Target, a winged helix-turn-helix domain-containing protein from an unclassified Nocardioides (possibly just one domain of it): MIEVQDIRLDPISRRTWRGSEEVNLSRKEFDLVHALMARAGEIVTRDELMRDVWHTSFWTSSKTIDVHLGWVRRKLGDDSRHPRLITTIRGEGLRFETEDHTR

Starting binder: RSYEEEFYNVFPREEAREAAALFSAFREAVRQGRSAEAVKRVVERKLGGLPAQAEKILAEIKRAIEEGSEEDIQSALVDLAVEVLEVLRAR

Here is the predicted structure of the unmutated complex.
Amino acid sequence: MIEVQDIRLDPISRRTWRGSEEVNLSRKEFDLVHALMARAGEIVTRDELMRDVWHTSFWTSSKTIDVHLGWVRRKLGDDSRHPRLITTIRGEGLRFETEDHTR
Amino acid sequence: RSYEEEFYNVFPREEAREAAALFSAFREAVRQGRSAEAVKRVVERKLGGLPAQAEKILAEIKRAIEEGSEEDIQSALVDLAVEVLEVLRAR
Repeated sequence: MIEVQDIRLDPISRRTWRGSEEVNLSRKEFDLVHALMARAGEIVTRDELMRDVWHTSFWTSSKTIDVHLGWVRRKLGDDSRHPRLITTIRGEGLRFETEDHTR
Repeated sequence: RSYEEEFYNVFPREEAREAAALFSAFREAVRQGRSAEAVKRVVERKLGGLPAQAEKILAEIKRAIEEGSEEDIQSALVDLAVEVLEVLRAR
């Protein structure tokens, strides 16, 4: 069980909660959130995500990460303009925030 | 809930429209043929061939269909639409 802010994630059951509410994630959405939460506070590069979540060492574009991230944000109650959970670090990757800095 | 909406948040409007059209065509191929082979034919028609990354994503679509996971099918179709779009635009 990994918990960061109000998000809890169980890698064994592959279940996810936001506060008391269970959230249904696709396999890829779950793996994306898991990869980020396991390294909360650190930048996970787009290359690492393509290798670890998409299981590929070659790709034409990593923009599929951003499409999936959009749905993750909606399901977890995050906001791309003022993210509390997942911040995009331009030119580098994504970071799951350890604290809500939007307050 | 629609993955097509997110293409417009990720890509400029014209590219997003193209990605959404590709995704819709792939989803229709799955609906009619219920197979990754049907999707592969659409890709081959669009690209005139089958790049290695597209072939890899098609294998994921095949597994998702066999498992009966609609969420995972749609997820892999998003991956394919993005890949095909970017291949076409690189030409």

All structures and effects here are computed predictions, and none has been confirmed by experiment.

## Mutant 1

Binder Q53, in helix 4, hydrogen-bonds to target T56 and rests against F58. Binder D79, in helix 5, forms a salt bridge with target K28 and hydrogen bonds with W54, T64 and H68. What does Q53→N/D79→L do?

Result: The modelled interface deteriorates sharply. N53 only grazes target F58 and W59, while L79 lies against W54 and T64 without any polar bond. Leucine probably suits this polar pocket poorly, though either edit could contribute.

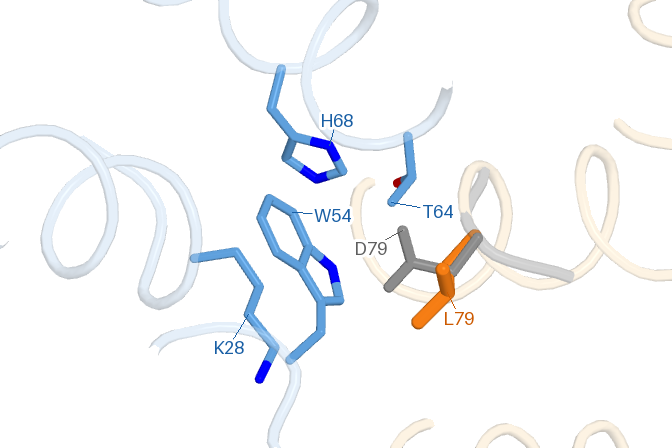
D79→L beside target K28, W54, T64 and H68, with the old side chain gray, the new one orange and target residues blue. Dashes in these pictures mark polar contacts in a single prediction; the text goes by what most predictions agree on, which may be fewer bonds.

## Mutant 2

At the binder's N-terminus, R1 and the helix 1 residues Y3 and E6 all lean on target W71. Y3 also hydrogen-bonds to target E29, and E6 touches V67 and G70. How does R1→S/Y3→P/E6→D fare?

Result: The predicted effect is positive, and this becomes the parent sequence. S1 hydrogen-bonds to target R74, P3 sits against W71, and D6 bonds to both. The shorter acid seems well placed between these two, although the edits share the credit.

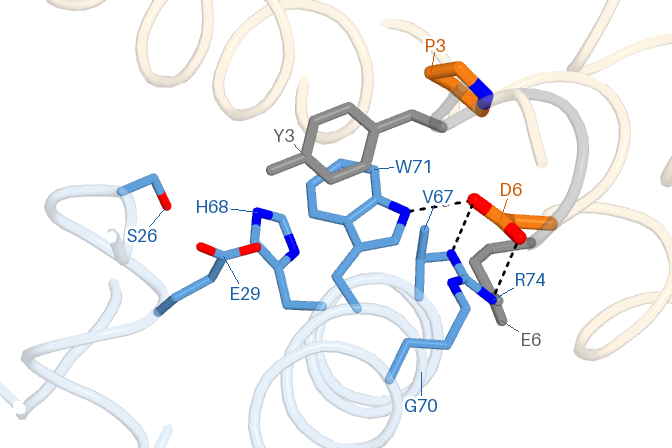
E6→D and Y3→P near target E29, V67, W71 and R74.

## Mutant 3

Binder S1 bonds to target R74, the loop residue F11 rests on K63, and A52 in helix 4 skims F58. What follows from S1→A/F11→W/A52→L?

Result: The mutant is predicted to bind more weakly. W11 adds contact with target V67 and L52 settles against F58, but A1 loses R74. Extra hydrophobic contact evidently does not guarantee a gain.

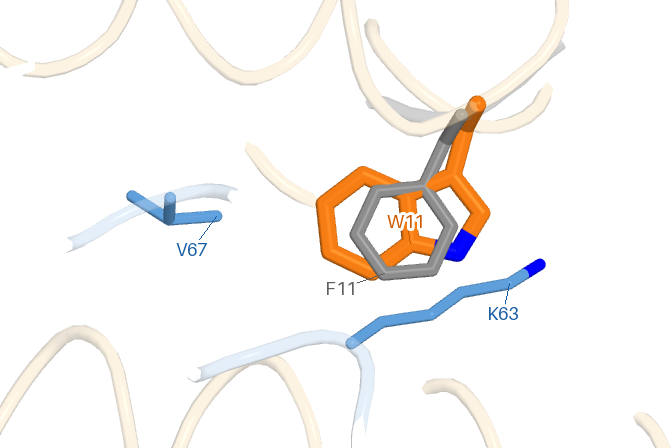
F11→W with target K63 and V67.

## Mutant 4

In binder helix 5, E71 bonds to target N24 and pairs with K75, though it lies near the like-charged E29. D72 holds target R27 by its backbone, and D79 engages K28, W54 and T64. What is the effect of E71→R/D72→E/D79→S?

Result: The predicted effect is negative. E72 gains a salt bridge with target R27, but R71 puts a positive charge near K75, and S79 keeps only its hydrogen bonds. Removing two acids that face lysines is a plausible cause.

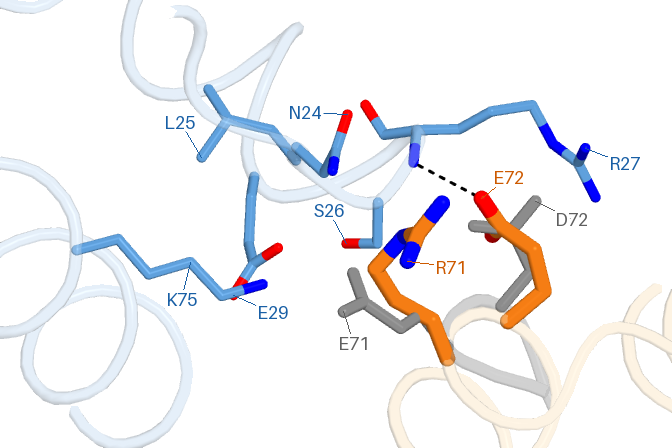
E71→R and D72→E near target N24, S26, R27, E29 and K75.

## Mutant 5

Binder V78, in helix 5, nestles against target V67 and W71, while V87 just brushes T60. How does the interface respond to V78→M/V87→A?

Result: It deteriorates greatly in the model. M78 keeps both partners and reaches target H68, and A87 has no lasting contact. The contacts do not explain so large a drop; methionine may crowd the site.

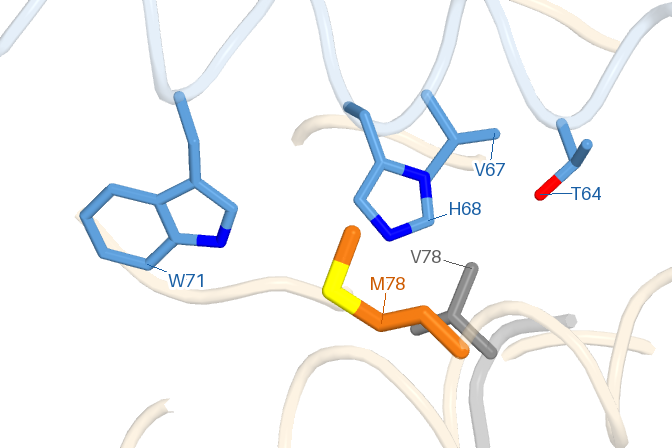
V78→M among target T64, V67, H68 and W71.

## Mutant 6

Binder R63, in helix 4, sits near the like-charged target R27, and V78 contacts V67 and W71. What happens with R63→F/V78→Y?

Result: Weaker binding is predicted. F63 removes the repulsion but hardly reaches target R27. Y78 keeps the valine's partners, while nearby binder Q74 and S75 lose target W71 and H68, suggesting that the ring disturbs its neighbors.

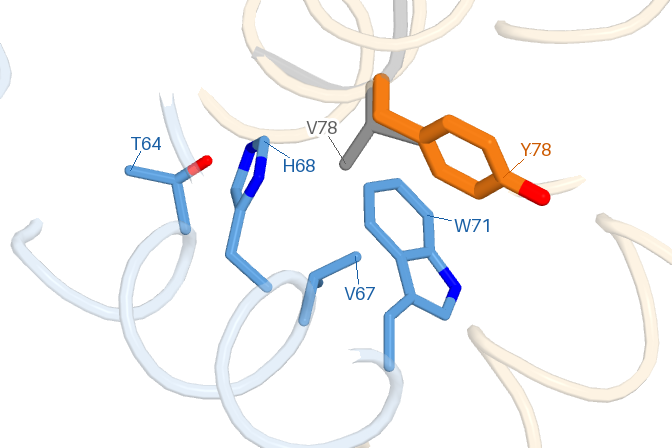
V78→Y among target T64, V67, H68 and W71.

## Mutant 7

Binder S1 bonds to target R74, K56 in helix 4 to the backbone of W54 and H55, and D72 to the backbone of R27. What does S1→D/K56→P/D72→E change?

Result: The predicted effect is neutral, so the parent sequence stays. D1 and P56 make no stable contacts, while E72 adds a salt bridge with target R27. These changes may cancel, or each may matter little.

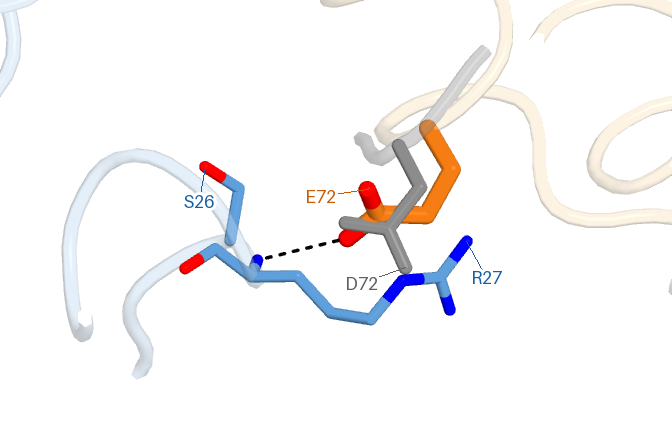
D72→E with target S26 and R27.

## Mutant 8

Late in binder helix 5, E83 hydrogen-bonds to target T60, and E86 lies against T60 and S61. How does E83→F/E86→G compare?

Result: The modelled interface improves, and both edits enter the parent sequence. F83 covers target T60 and bonds to it through the backbone, while G86 scarcely touches it. This uncharged stretch of loop may prefer a nonpolar neighbor to two acids.

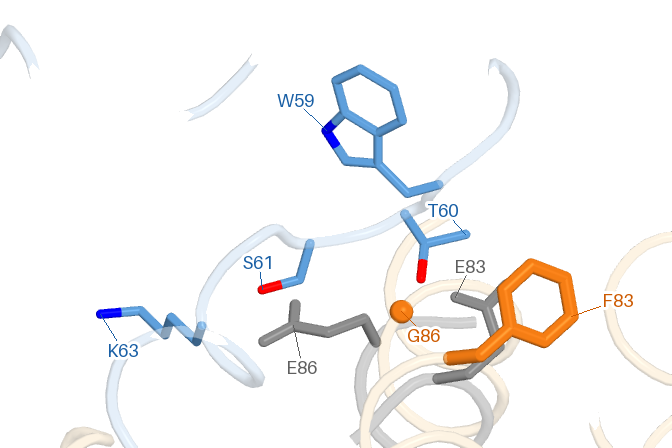
E83→F and E86→G beside target W59, T60, S61 and K63.

## Mutant 9

Binder F7, in helix 1, rests on target V67, and F83 on T60. What comes of F7→P/F83→M?

Result: The mutant is expected to bind more weakly. P7 contacts target W71 instead, binder D6 loses its bonds to W71 and R74, and M83 only grazes T60. Proline probably distorts helix 1, though the methionine may also cost something.

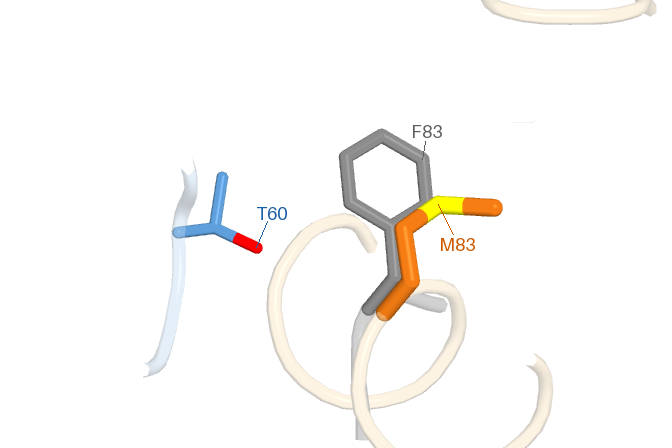
F83→M with target T60.

## Mutant 10

Binder V10, in helix 1, contacts target K63, D66 and V67; D72 holds R27; and V82, in helix 5, touches T64. What does V10→E/D72→N/V82→W do?

Result: The modelled interface is about as good as before. E10 retains little contact, N72 behaves like the aspartate, and W82 lies on target K63. Binder F11 picks up target D66 and V67, perhaps compensating for the lost valine.

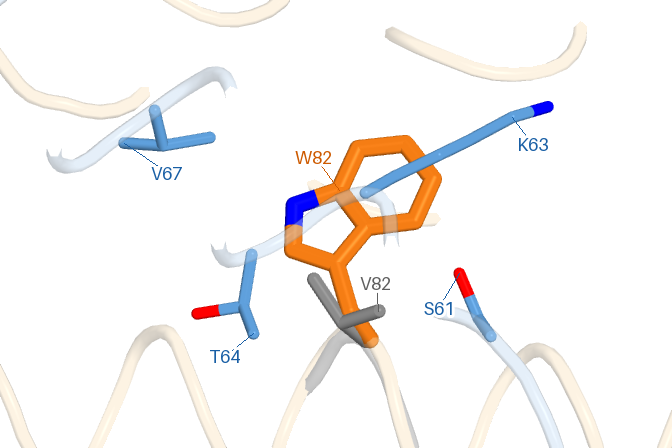
V82→W near target S61, K63, T64 and V67.

## Mutant 11

Binder P3 sits against target W71, and F83 against T60. How does P3→V/F83→L fare?

Result: Predicted binding is essentially unchanged. V3 skims target W71, and L83 reproduces the phenylalanine's contacts with T60, so position 83 apparently need not be aromatic.

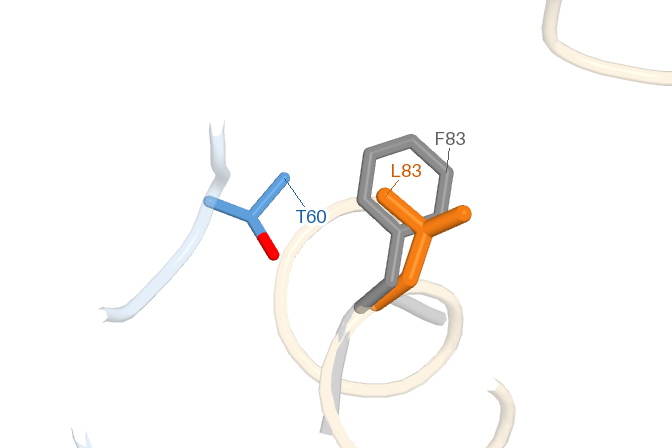
F83→L with target T60.

## Mutant 12

Binder D6 bonds to target W71 and R74, while G86 has only a faint contact with T60. What is the effect of D6→P/G86→Y?

Result: The modelled interface deteriorates. P6 touches target V67 and W71 but cannot make the aspartate's bonds, and Y86 lies on T60 and S61. The lost polar bonds are a likely cause, although bulk at 86 may contribute.

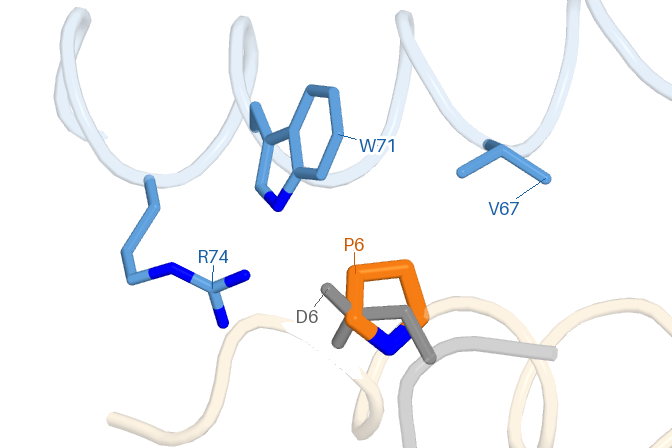
D6→P with target V67, W71 and R74.

## Mutant 13

Binder D6 engages target W71 and R74, V78 contacts V67 and W71, and F83 covers T60. What follows from D6→E/V78→L/F83→E?

Result: The predicted effect is negative. E6 keeps the salt bridge with target R74 but not the hydrogen bond to W71, L78 trades W71 for H68, and E83 only brushes W59 and T60. Each gives up a contact, so none can be singled out.

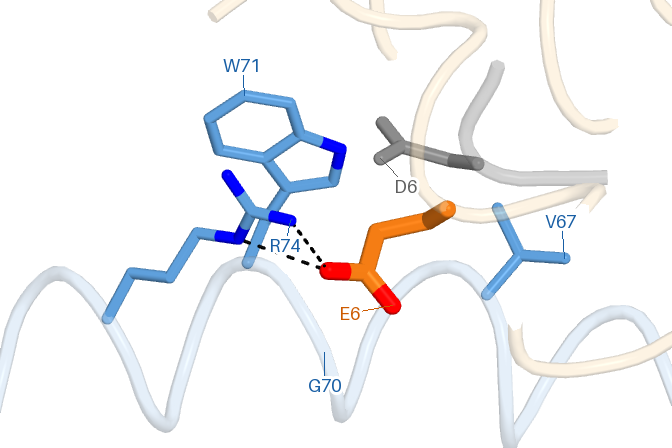
D6→E with target V67, G70, W71 and R74.

## Mutant 14

Binder F11 rests on target K63, and G86 skims T60. What happens with F11→Q/G86→S?

Result: Binding is predicted to weaken. S86 gains a hydrogen bond to target T60 as binder F83 loses one. Q11 hardly reaches target K63, and binder P3 and F7 lose their contacts, so the F11 ring may help seat helix 1.

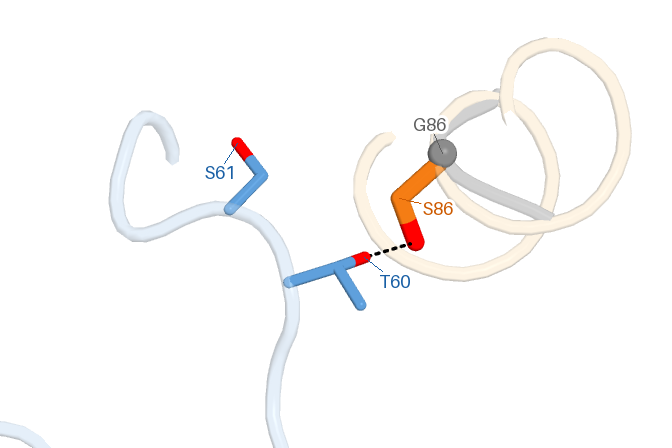
G86→S with target T60 and S61.

## Mutant 15

Binder P3 touches target W71, K56 bonds to the backbone of H55, and E60, in helix 4, pairs with K28. What does P3→L/K56→P/E60→Y change?

Result: The predicted effect is negligible. L3 still lies on target W71, P56 loses contact, and Y60 grazes R27 and K28. Binder D79 also loses its salt bridge with target K28, so pairing with this lysine appears not to be essential.

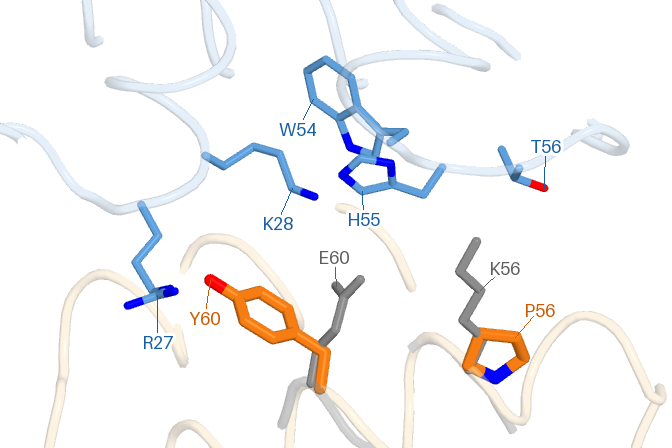
E60→Y and K56→P near target R27, K28, W54, H55 and T56.

## Mutant 16

In binder helix 5, Q74 rests on target W71 and V87 brushes T60. How does Q74→L/V87→R compare?

Result: The modelled interface holds level. L74 makes less contact with target W71 and R87 more with T60, suggesting that both positions are tolerant.

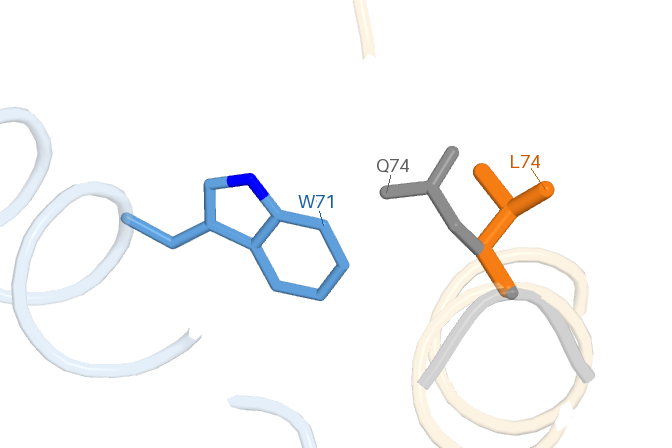
Q74→L with target W71.

## What this target wants

The best design is mutant 8, which carries R1→S/Y3→P/E6→D/E83→F/E86→G. Its interface is confidently modelled, and it is predicted to bind much more tightly than the starting binder.

Final sequence: SSPEEDFYNVFPREEAREAAALFSAFREAVRQGRSAEAVKRVVERKLGGLPAQAEKILAEIKRAIEEGSEEDIQSALVDLAVFVLGVLRAR

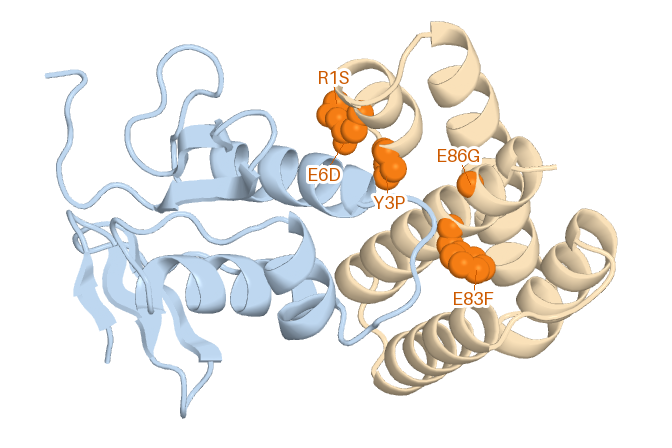
The final complex, with the target pale blue, the binder pale orange and side chains that differ from the start as orange spheres.

Because every mutant combines edits, preferences at single positions are inferences. In binder helix 1, the predictions favor aspartate at 6, bonding to target W71 and R74, and phenylalanines at 7 and 11, against target V67 and K63.

In binder helix 5, they favor a compact valine at 78 against target V67 and W71, and aspartate at 79 in the polar pocket of target K28, W54 and T64. Beside target T60, they favor phenylalanine or leucine at binder position 83, with glycine at 86. Binder positions 3, 56, 60, 72 and 74 look more forgiving.

The predictions argue against proline at 6 or 7, larger side chains at 78, leucine or serine at 79, and a positive charge at 71 facing target K75.